# Fitting a helix to DNA polymerase III subunit psi

A hydrophobic patch bordered by charged residues poses a double problem: a binder has to cover the oily surface while giving the nearby charges something to pair with. Our target, DNA polymerase III subunit psi from Pinibacter, presents such a site, with leucines and aromatic rings flanked by lysines and glutamates.

Target sequence: MSFNNVQLPGFLVADLYRRHLVEDYSAIPKIAQPSEPAPIIDKPIQFLGKNLKQFLILACYANEVYLPEAQLEFLGNILKACQLNLGDVAIVNCNSQEVNFSNIGQLQPKYIITFGEESQIHADFRTSAFFEITNKNGINLINAPKLELLNQNTPDGKVLKGRLWNSLKQLLNI

Starting minibinder, 63 residues: SPPFNNELYYIYTMYRLRYRQLERKAKKASGKEAAFYERQMEELDRLFAEFKAKNPAFFAELQ

A model of the two together, with the target as the first chain:
């Protein structure tokens, strides 16, 4: 990162600068610390974002790194409405890696929202109904339908967006 | 194959999302305001071209 001569747009510079300030200032006057704890044996979960607010977003997409472009843009708009950005969350594609209560602790989630059909939701993260907030193991969970259904410019899509919004307001106290 | 670089993918994603935002603002605006957003898009294009040029392996993997 530091040896790249690329000038980044203001929002990217601000995000990278915020990250550098935390890391740089914490390091400079320090005496060598004891070695970190032994590495976690479990495979690291791959995610998009920085997980700064411990808000996990789970979805299943074949042939995608994380999400299709249209759904990622839609999700970005939802996060903005919640006064969040991509850096605040961790987006995980559950098609390429299994996520369950035995390995999710590495991301320290406070909130988990799933987007997908019931069959795509791991049993650990299922709630009794879509849009219902459920607490499991200290984590607040919502199951939501596929992003494609929410991202429709139709009366049905509008109803689903409204239900999602009401659930997110309650989840996040906003 | 080499591990996928999530740091570069995050930066790439932020470029794409910012570009789409500016594009929408330019379409809704007129006159000097539209020209302002279009100049920002041109600067973003230059920065993205540099980012792409410095990370050819990452962009080859994206295809």
């Amino acid at each position: 990162m530091s040896f790249n001569n690329v000038q980044l747009p203001g929002f990217l510079v601000a995000d990278l600068y915020r990250r550098h300030l935390v890391e740089d200032y914490s390091a400079i006057p320090k005496i060598a610390q004891p070695s970190e704890p032994a590495p976690i044996i479990d495979k690291p979960i791959q995610f998009l974002g920085k997980n700064l607010k411990q808000f996990l977003i789970l979805a299943c997409y074949a042939n995608e790194v994380y999400l299709p472009e249209a759904q990622l843009e839609f999700l970005g708009n939802i996060l903005k409405a919640c006064q969040l950005n991509l850096g605040d969350v961790a987006i995980v594609n559950c098609n390429s890696q299994e996520v369950n209560f035995s390995n999710i602790g590495q991301l320290q989630p406070k909130y988990i929202i799933t987007f997908g059909e019931e069959s795509q939701i791991h049993a650990d993260f299922r709630t009794s109904a879509f849009f219902e907030i459920t607490n499991k193991n200290g984590i607040n969970l919502i199951n939501a339908p596929k992003l494609e259904l929410l991202n429709q410019n139709t009366p049905d899509g509008k109803v689903l967006k409204g239900r999602l919004w009401n659930s997110l307001k309650q989840l996040l106290n906003i | 194959s080499p591990p996928f670089n999530n740091e570069l993918y995050y930066i790439y994603t932020m470029y794409r999302l910012r570009y789409r935002q500016l594009e929408r603002k330019a379409k809704k605006a007129s006159g000097k305001e539209a020209a302002f957003y279009e100049r920002q898009m041109e600067e973003l294009d230059r920065l993205f071209a540099e980012f792409k040029a410095k990370n050819p392996a990452f962009f080859a993997e994206l295809q």

The binder's first helix does most of the work. Its Y9, Y10, T13 and M14 cover hydrophobic surface, while R16, R20 and R24 pair with target E69 and E73. Below, residues belong to the binder unless labelled as the target's.

All structures and effects are computed, by comparing predicted interfaces, and none is measured. Each design is built on, and compared with, the best one so far, called the template.

## 1. F4->I and E7->D

Predicted affinity increases. In the N-terminal loop, F4 rests against target V65, whereas I4 only grazes target V65 and Q46. On the first helix, the shorter D7 keeps the salt bridge to target K50 but gives up the one to target R19. The binder shifts, and these lighter contacts offer no obvious reason for the gain. Both mutations enter the template.

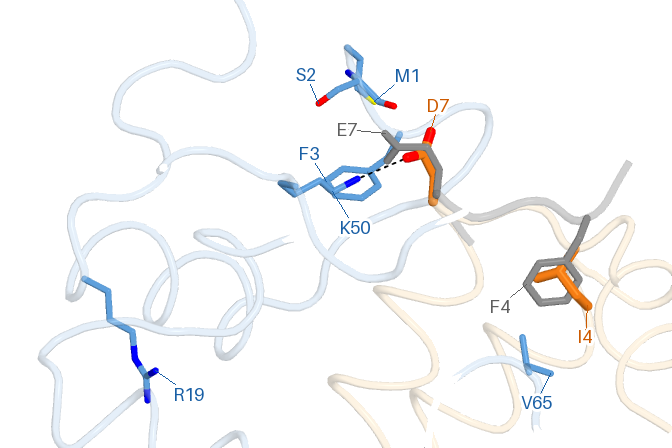
F4->I and E7->D near target V65, R19 and K50, with old side chains gray, new ones orange and target residues blue. In every panel, a dashed line is a polar contact in that particular model; a bond that most other predictions lack is treated as absent in the text.

## 2. N6->S and T13->S

This design ranks worse. N6, early in the first helix, hydrogen-bonds to target Q46 and Y66, while serine merely brushes target F47 and Y66. Without threonine's methyl group, position 13 keeps target L48 but loses target L72. Y9 also slips off target L48. The combined losses may explain the decline, and the template stands.

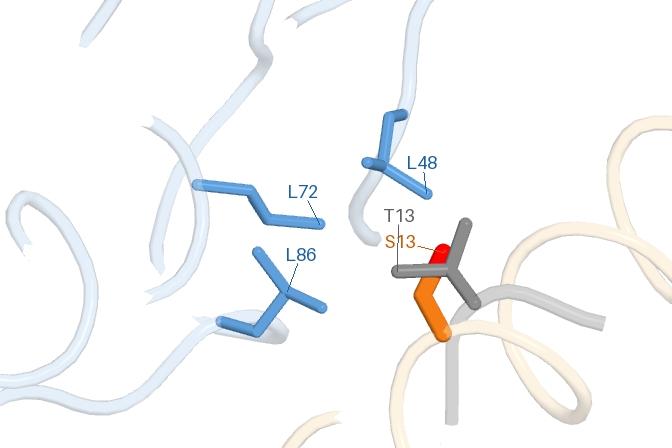
T13->S beside target L48, L72 and L86.

## 3. L17->Y and R18->A

Predicted affinity decreases sharply. Midway along the first helix, Y17 retains leucine's contact with target E73, reaches target G76 and hydrogen-bonds to target N77. Alanine, however, gives up R18's packing on target F11. The binder shifts and gains contacts elsewhere, to no avail. Either the bulky ring or the shortened side chain could be responsible.

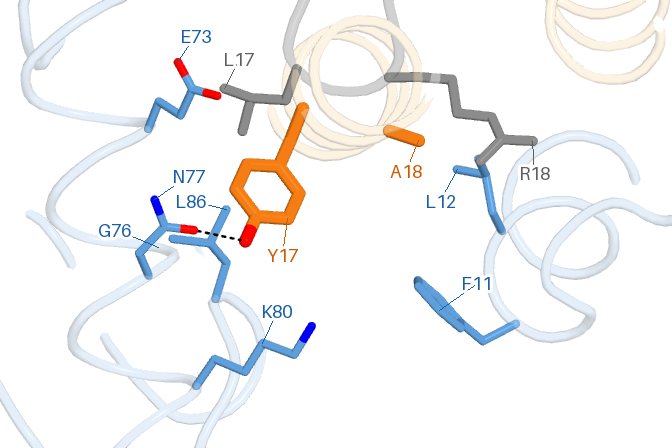
L17->Y and R18->A with target F11, E73, G76 and N77.

## 4. T13->S and E38->R

The pair is predicted to be neutral. S13 again loses target L72, and position 38, on the second helix, has no lasting target contact with either charge. The pose shifts and loosens R20's hold on target E69 and E73. Threonine's methyl seems dispensable here, but the template is unchanged.

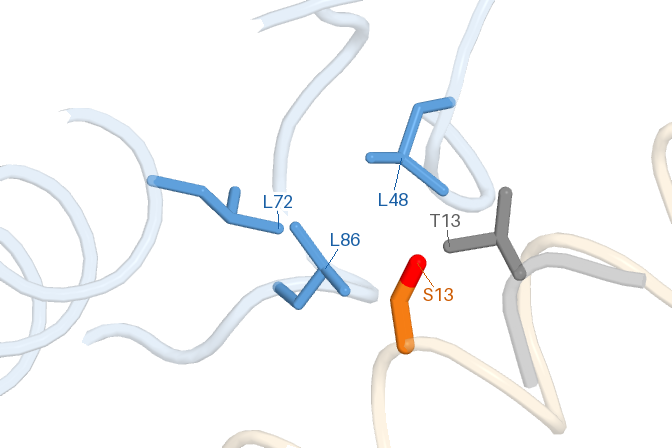
T13->S with target L48, L72 and L86.

## 5. R20->E and L44->R

The design ranks below the template. R20, on the first helix, bridges target E69 and E73; glutamate loses both, plausibly through charge repulsion. The binder adopts a different pose, in which R44 on the second helix pairs with target E64 and E69, where leucine had grazed target F11. The new bridges apparently do not compensate.

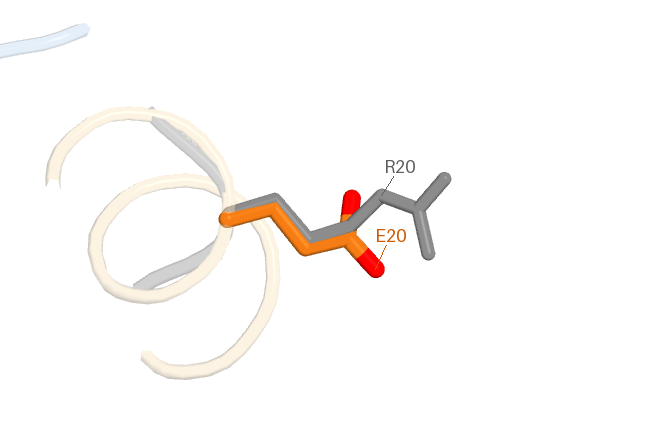
R20->E, with the old binder laid onto the new pose and no target residue close enough to draw.

## 6. N6->E and K54->Y

These mutations are predicted to be strongly deleterious. E6 trades asparagine's hydrogen bonds with target Q46 and Y66 for packing on target Q46 and a bond to the backbone of target F47. Position 54, on the second helix, stays off the interface. The pose shifts, perhaps to accommodate the longer, charged glutamate, though the contacts do not explain so large a drop.

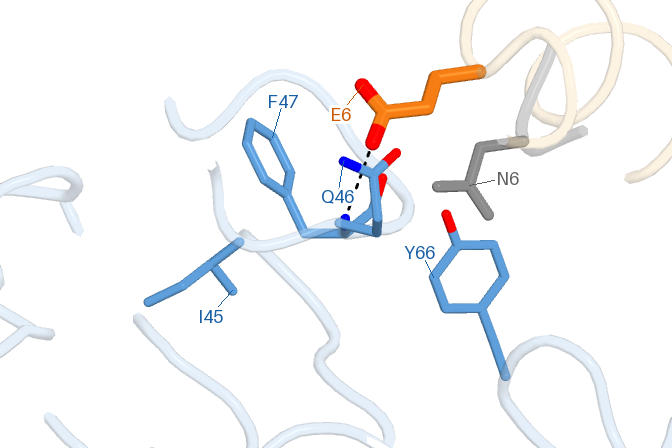
N6->E near target Q46, F47 and Y66.

## 7. N6->S and M14->L

Predicted affinity rises. As in design 2, S6 forfeits its hydrogen bonds and Y9 leaves target L48, but here P3 settles against target Q46. L14 packs on target L12 just as methionine does. Since N6->S also appears in a poorer design, leucine is the likelier contributor, perhaps because its less flexible side chain suits this hydrophobic spot. Both mutations are carried forward.

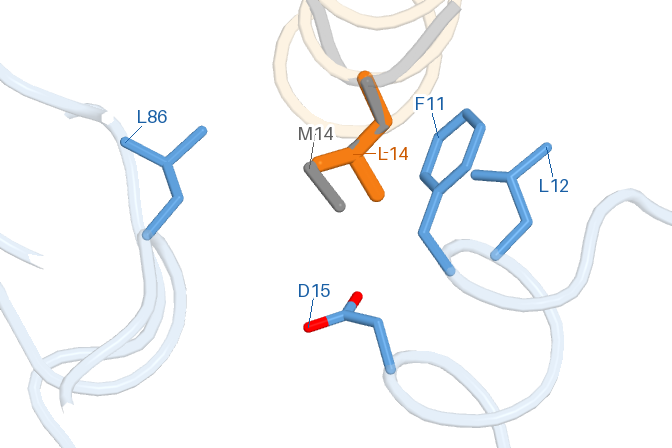
M14->L beside target F11, L12 and L86.

## 8. Y9->H and I11->L

This design ranks far worse. In the template, Y9 lies against target V65 and Y66, while I11, on the same helix, only skims target L12. The variant cannot be placed with confidence, so its contacts are unknown. A smaller, more polar histidine may cover the patch poorly, although I11->L could contribute.

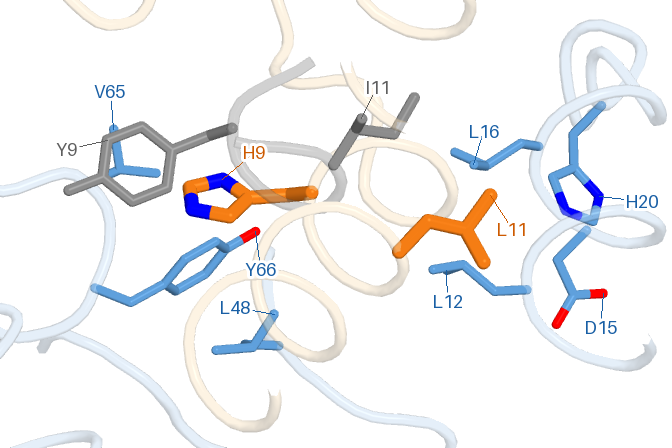
Y9->H and I11->L with target L12, L48, V65 and Y66.

## 9. D7->S and R46->E

Predicted affinity decreases. Neutral serine cannot maintain D7's salt bridge and is left just brushing target K50. Position 46, on the second helix, makes no stable target contact before or after. Y9 regains target L48 as the binder shifts, but the missing charge pair probably matters more.

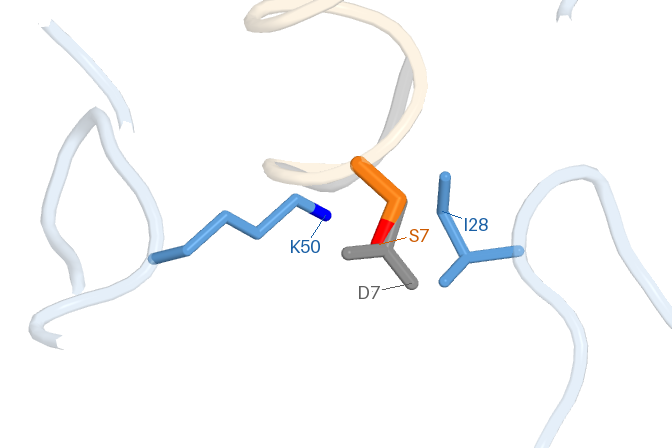
D7->S near target I28 and K50, with the old binder laid onto the new pose.

## 10. Y12->M, T13->S and F36->R

The combination is predicted to be beneficial. Position 12 on the first helix and position 36 on the second stay clear of the target. S13 keeps target L48 while releasing target L72 and L86. The binder resettles: Y9 recovers target L48, L14 reaches target L86 and R24 hydrogen-bonds to target N77, although R20 stops packing on target E69.

The smaller serine may allow this seating, but it brings no gain in designs 2 and 4, so it cannot take sole credit. All three mutations join the template.

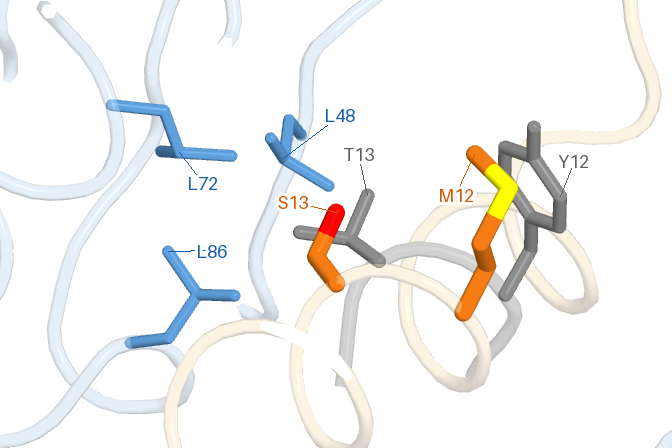
Y12->M and T13->S with target L48, L72 and L86.

## 11. Y9->D and Q21->Y

Predicted affinity falls steeply. The template's Y9 spans target L48, V65 and Y66, while Q21, further along the helix, grazes target K80. No reliable pose emerges for the variant. Placing a carboxylate against hydrophobic surface is the likely cost, consistent with design 8, though Y21 is not tested alone.

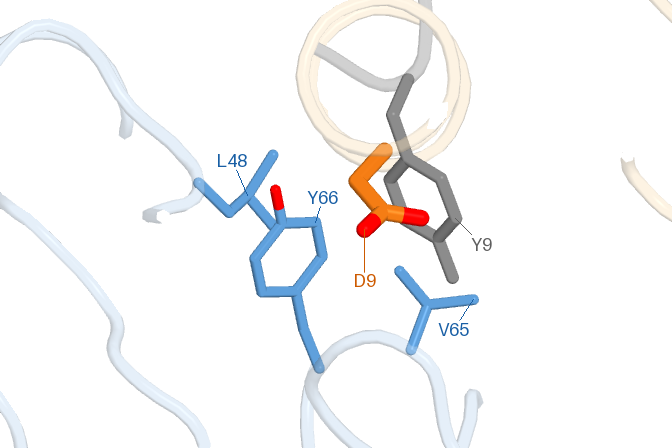
Y9->D near target L48, V65 and Y66, with the variant laid onto the earlier pose.

## 12. D7->N and L44->F

The result ranks much worse. Asparagine removes the charge that pairs with target K50, and phenylalanine adds bulk where L44 now packs on target F11. The variant's placement is uncertain. Losing the same charge in design 9 costs less, so crowding at position 44 may add to the damage.

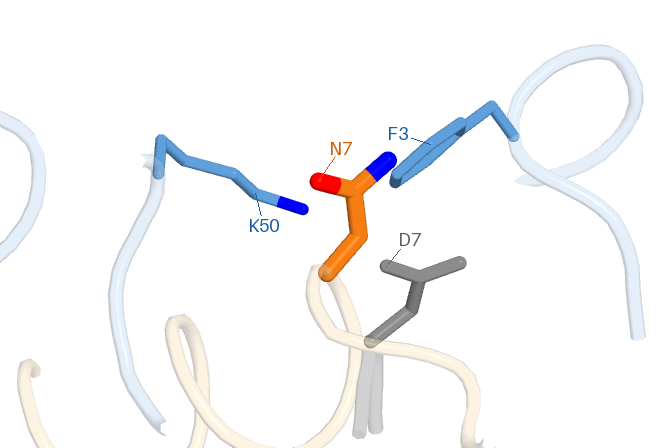
D7->N near target F3 and K50, with the variant laid onto the earlier pose.

## 13. S30->G, E33->K and E50->A

Predicted affinity is essentially unchanged. Position 30 lies in the loop between the helices, and positions 33 and 50 in the second helix. None holds a target contact in either form, which probably explains the tolerance despite a shift in pose. The template stays.

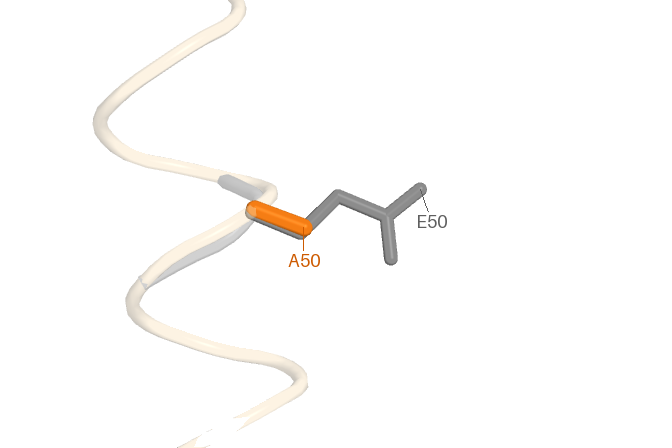
E50->A, with the old binder laid onto the new pose and no target residue within drawing range.

## 14. S30->G and E38->R

This design ranks level with the template and is not retained. The pose shifts, but both positions remain off the interface. As in design 4, the reversed charge at position 38 finds no steady partner on the target.

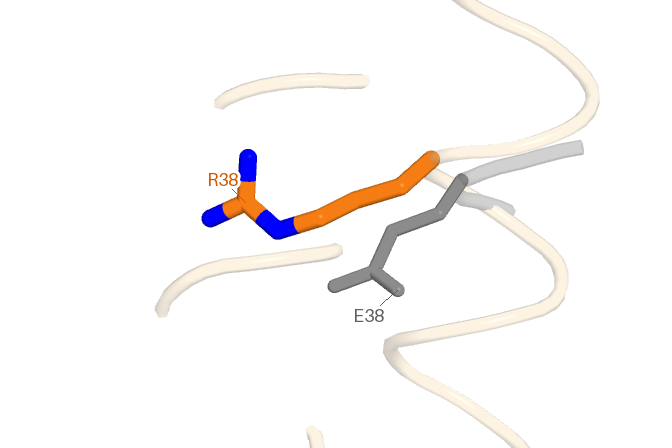
E38->R, with no target residue near enough to show.

## 15. I4->F, Y10->F and S13->T

The trio is predicted to be highly deleterious. F4 packs on target V65 as isoleucine does, and T13 regains target L72. On the first helix, F10 keeps target L48, G49, K50 and L86 but, lacking tyrosine's hydroxyl, loses target G87. As the binder shifts, R20 regains packing on target E69, while L14 leaves target L86 and R24 leaves target N77.

The hydroxyl may matter, but the other two mutations undo parts of earlier improvements, so the blame cannot be separated.

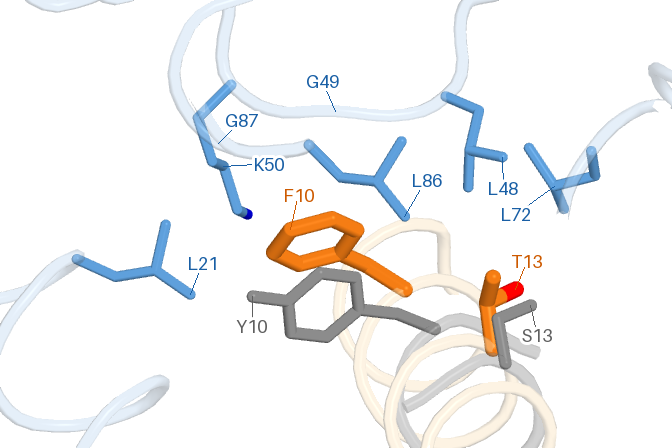
Y10->F and S13->T with target L48, G49, K50, L72, L86 and G87.

## 16. Q21->A, E50->A and K54->R

The predicted effect is neutral. Alanine removes Q21's glancing contact with target K80, which seems to contribute little. Positions 50 and 54 still form no lasting target contacts in the shifted pose. The template is kept.

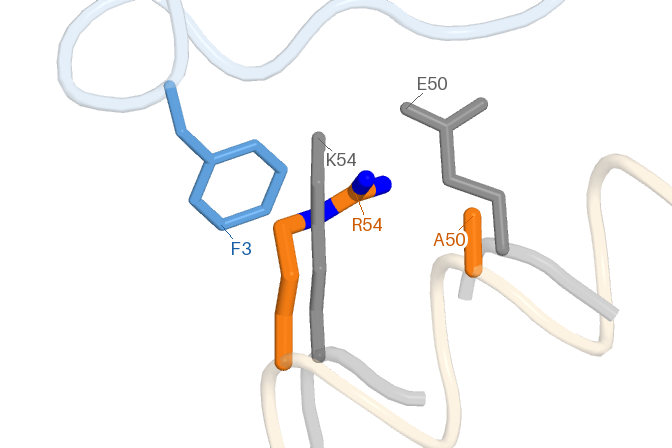
E50->A and K54->R, with target F3.

## 17. N5->D and S30->G

The ranking stays about the same. The binder shifts, but neither loop position engages the target steadily, and the new negative charge forms no salt bridge with it. Neither mutation is adopted.

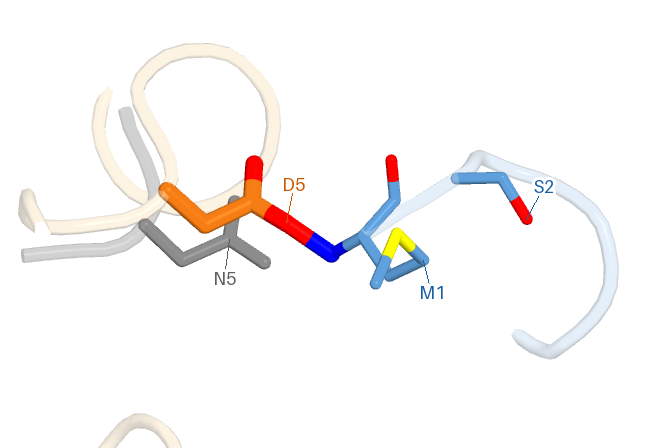
N5->D near target M1 and S2.

## The best design

Design 10 is the best overall, ranking far better than the start and with a confidently predicted interface. It carries F4->I, N6->S, E7->D, Y12->M, T13->S, M14->L and F36->R.

Final sequence: SPPINSDLYYIMSLYRLRYRQLERKAKKASGKEAARYERQMEELDRLFAEFKAKNPAFFAELQ

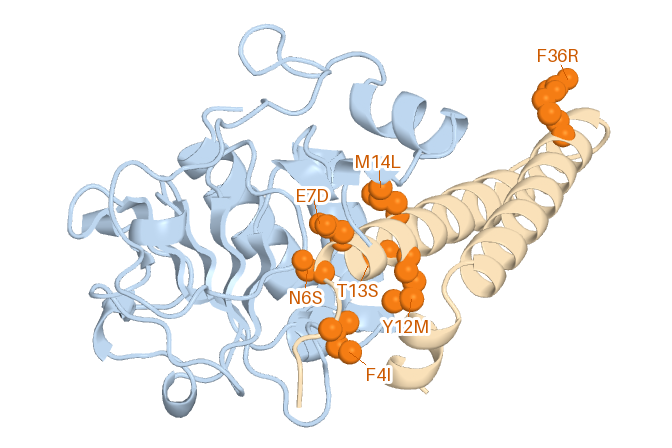
The final complex, with the target pale blue, the binder pale orange and side chains that differ from the start as orange spheres.

## What this target wants

The predictions favor a helix with two tyrosines at its hydrophobic center: Y9 over target L48, V65 and Y66, and Y10 along target L48, G49, K50, L86 and G87. Beside them, the best design places a small serine at 13 and a leucine at 14 against target L12 and L86. Y15, R18 and L44 cover target F11, L17 meets target L72 and E73, and P3 and I4 rest on target Q46 and V65.

At the edges, complementary charge is favored: an acid at 7 for target K50, and arginines at 16, 20 and 24 facing target E69 and E73.

Although mutations are always tested in combination, the predictions argue against small polar replacements for Y9, a neutral residue at 7, and glutamate at 6 or 20. Removing Y10's hydroxyl, trimming R18 or enlarging L17 or L44 also deserves caution. Positions 5, 30, 33, 38 and 50 appear tolerant, but the changes tried there bring no predicted gain.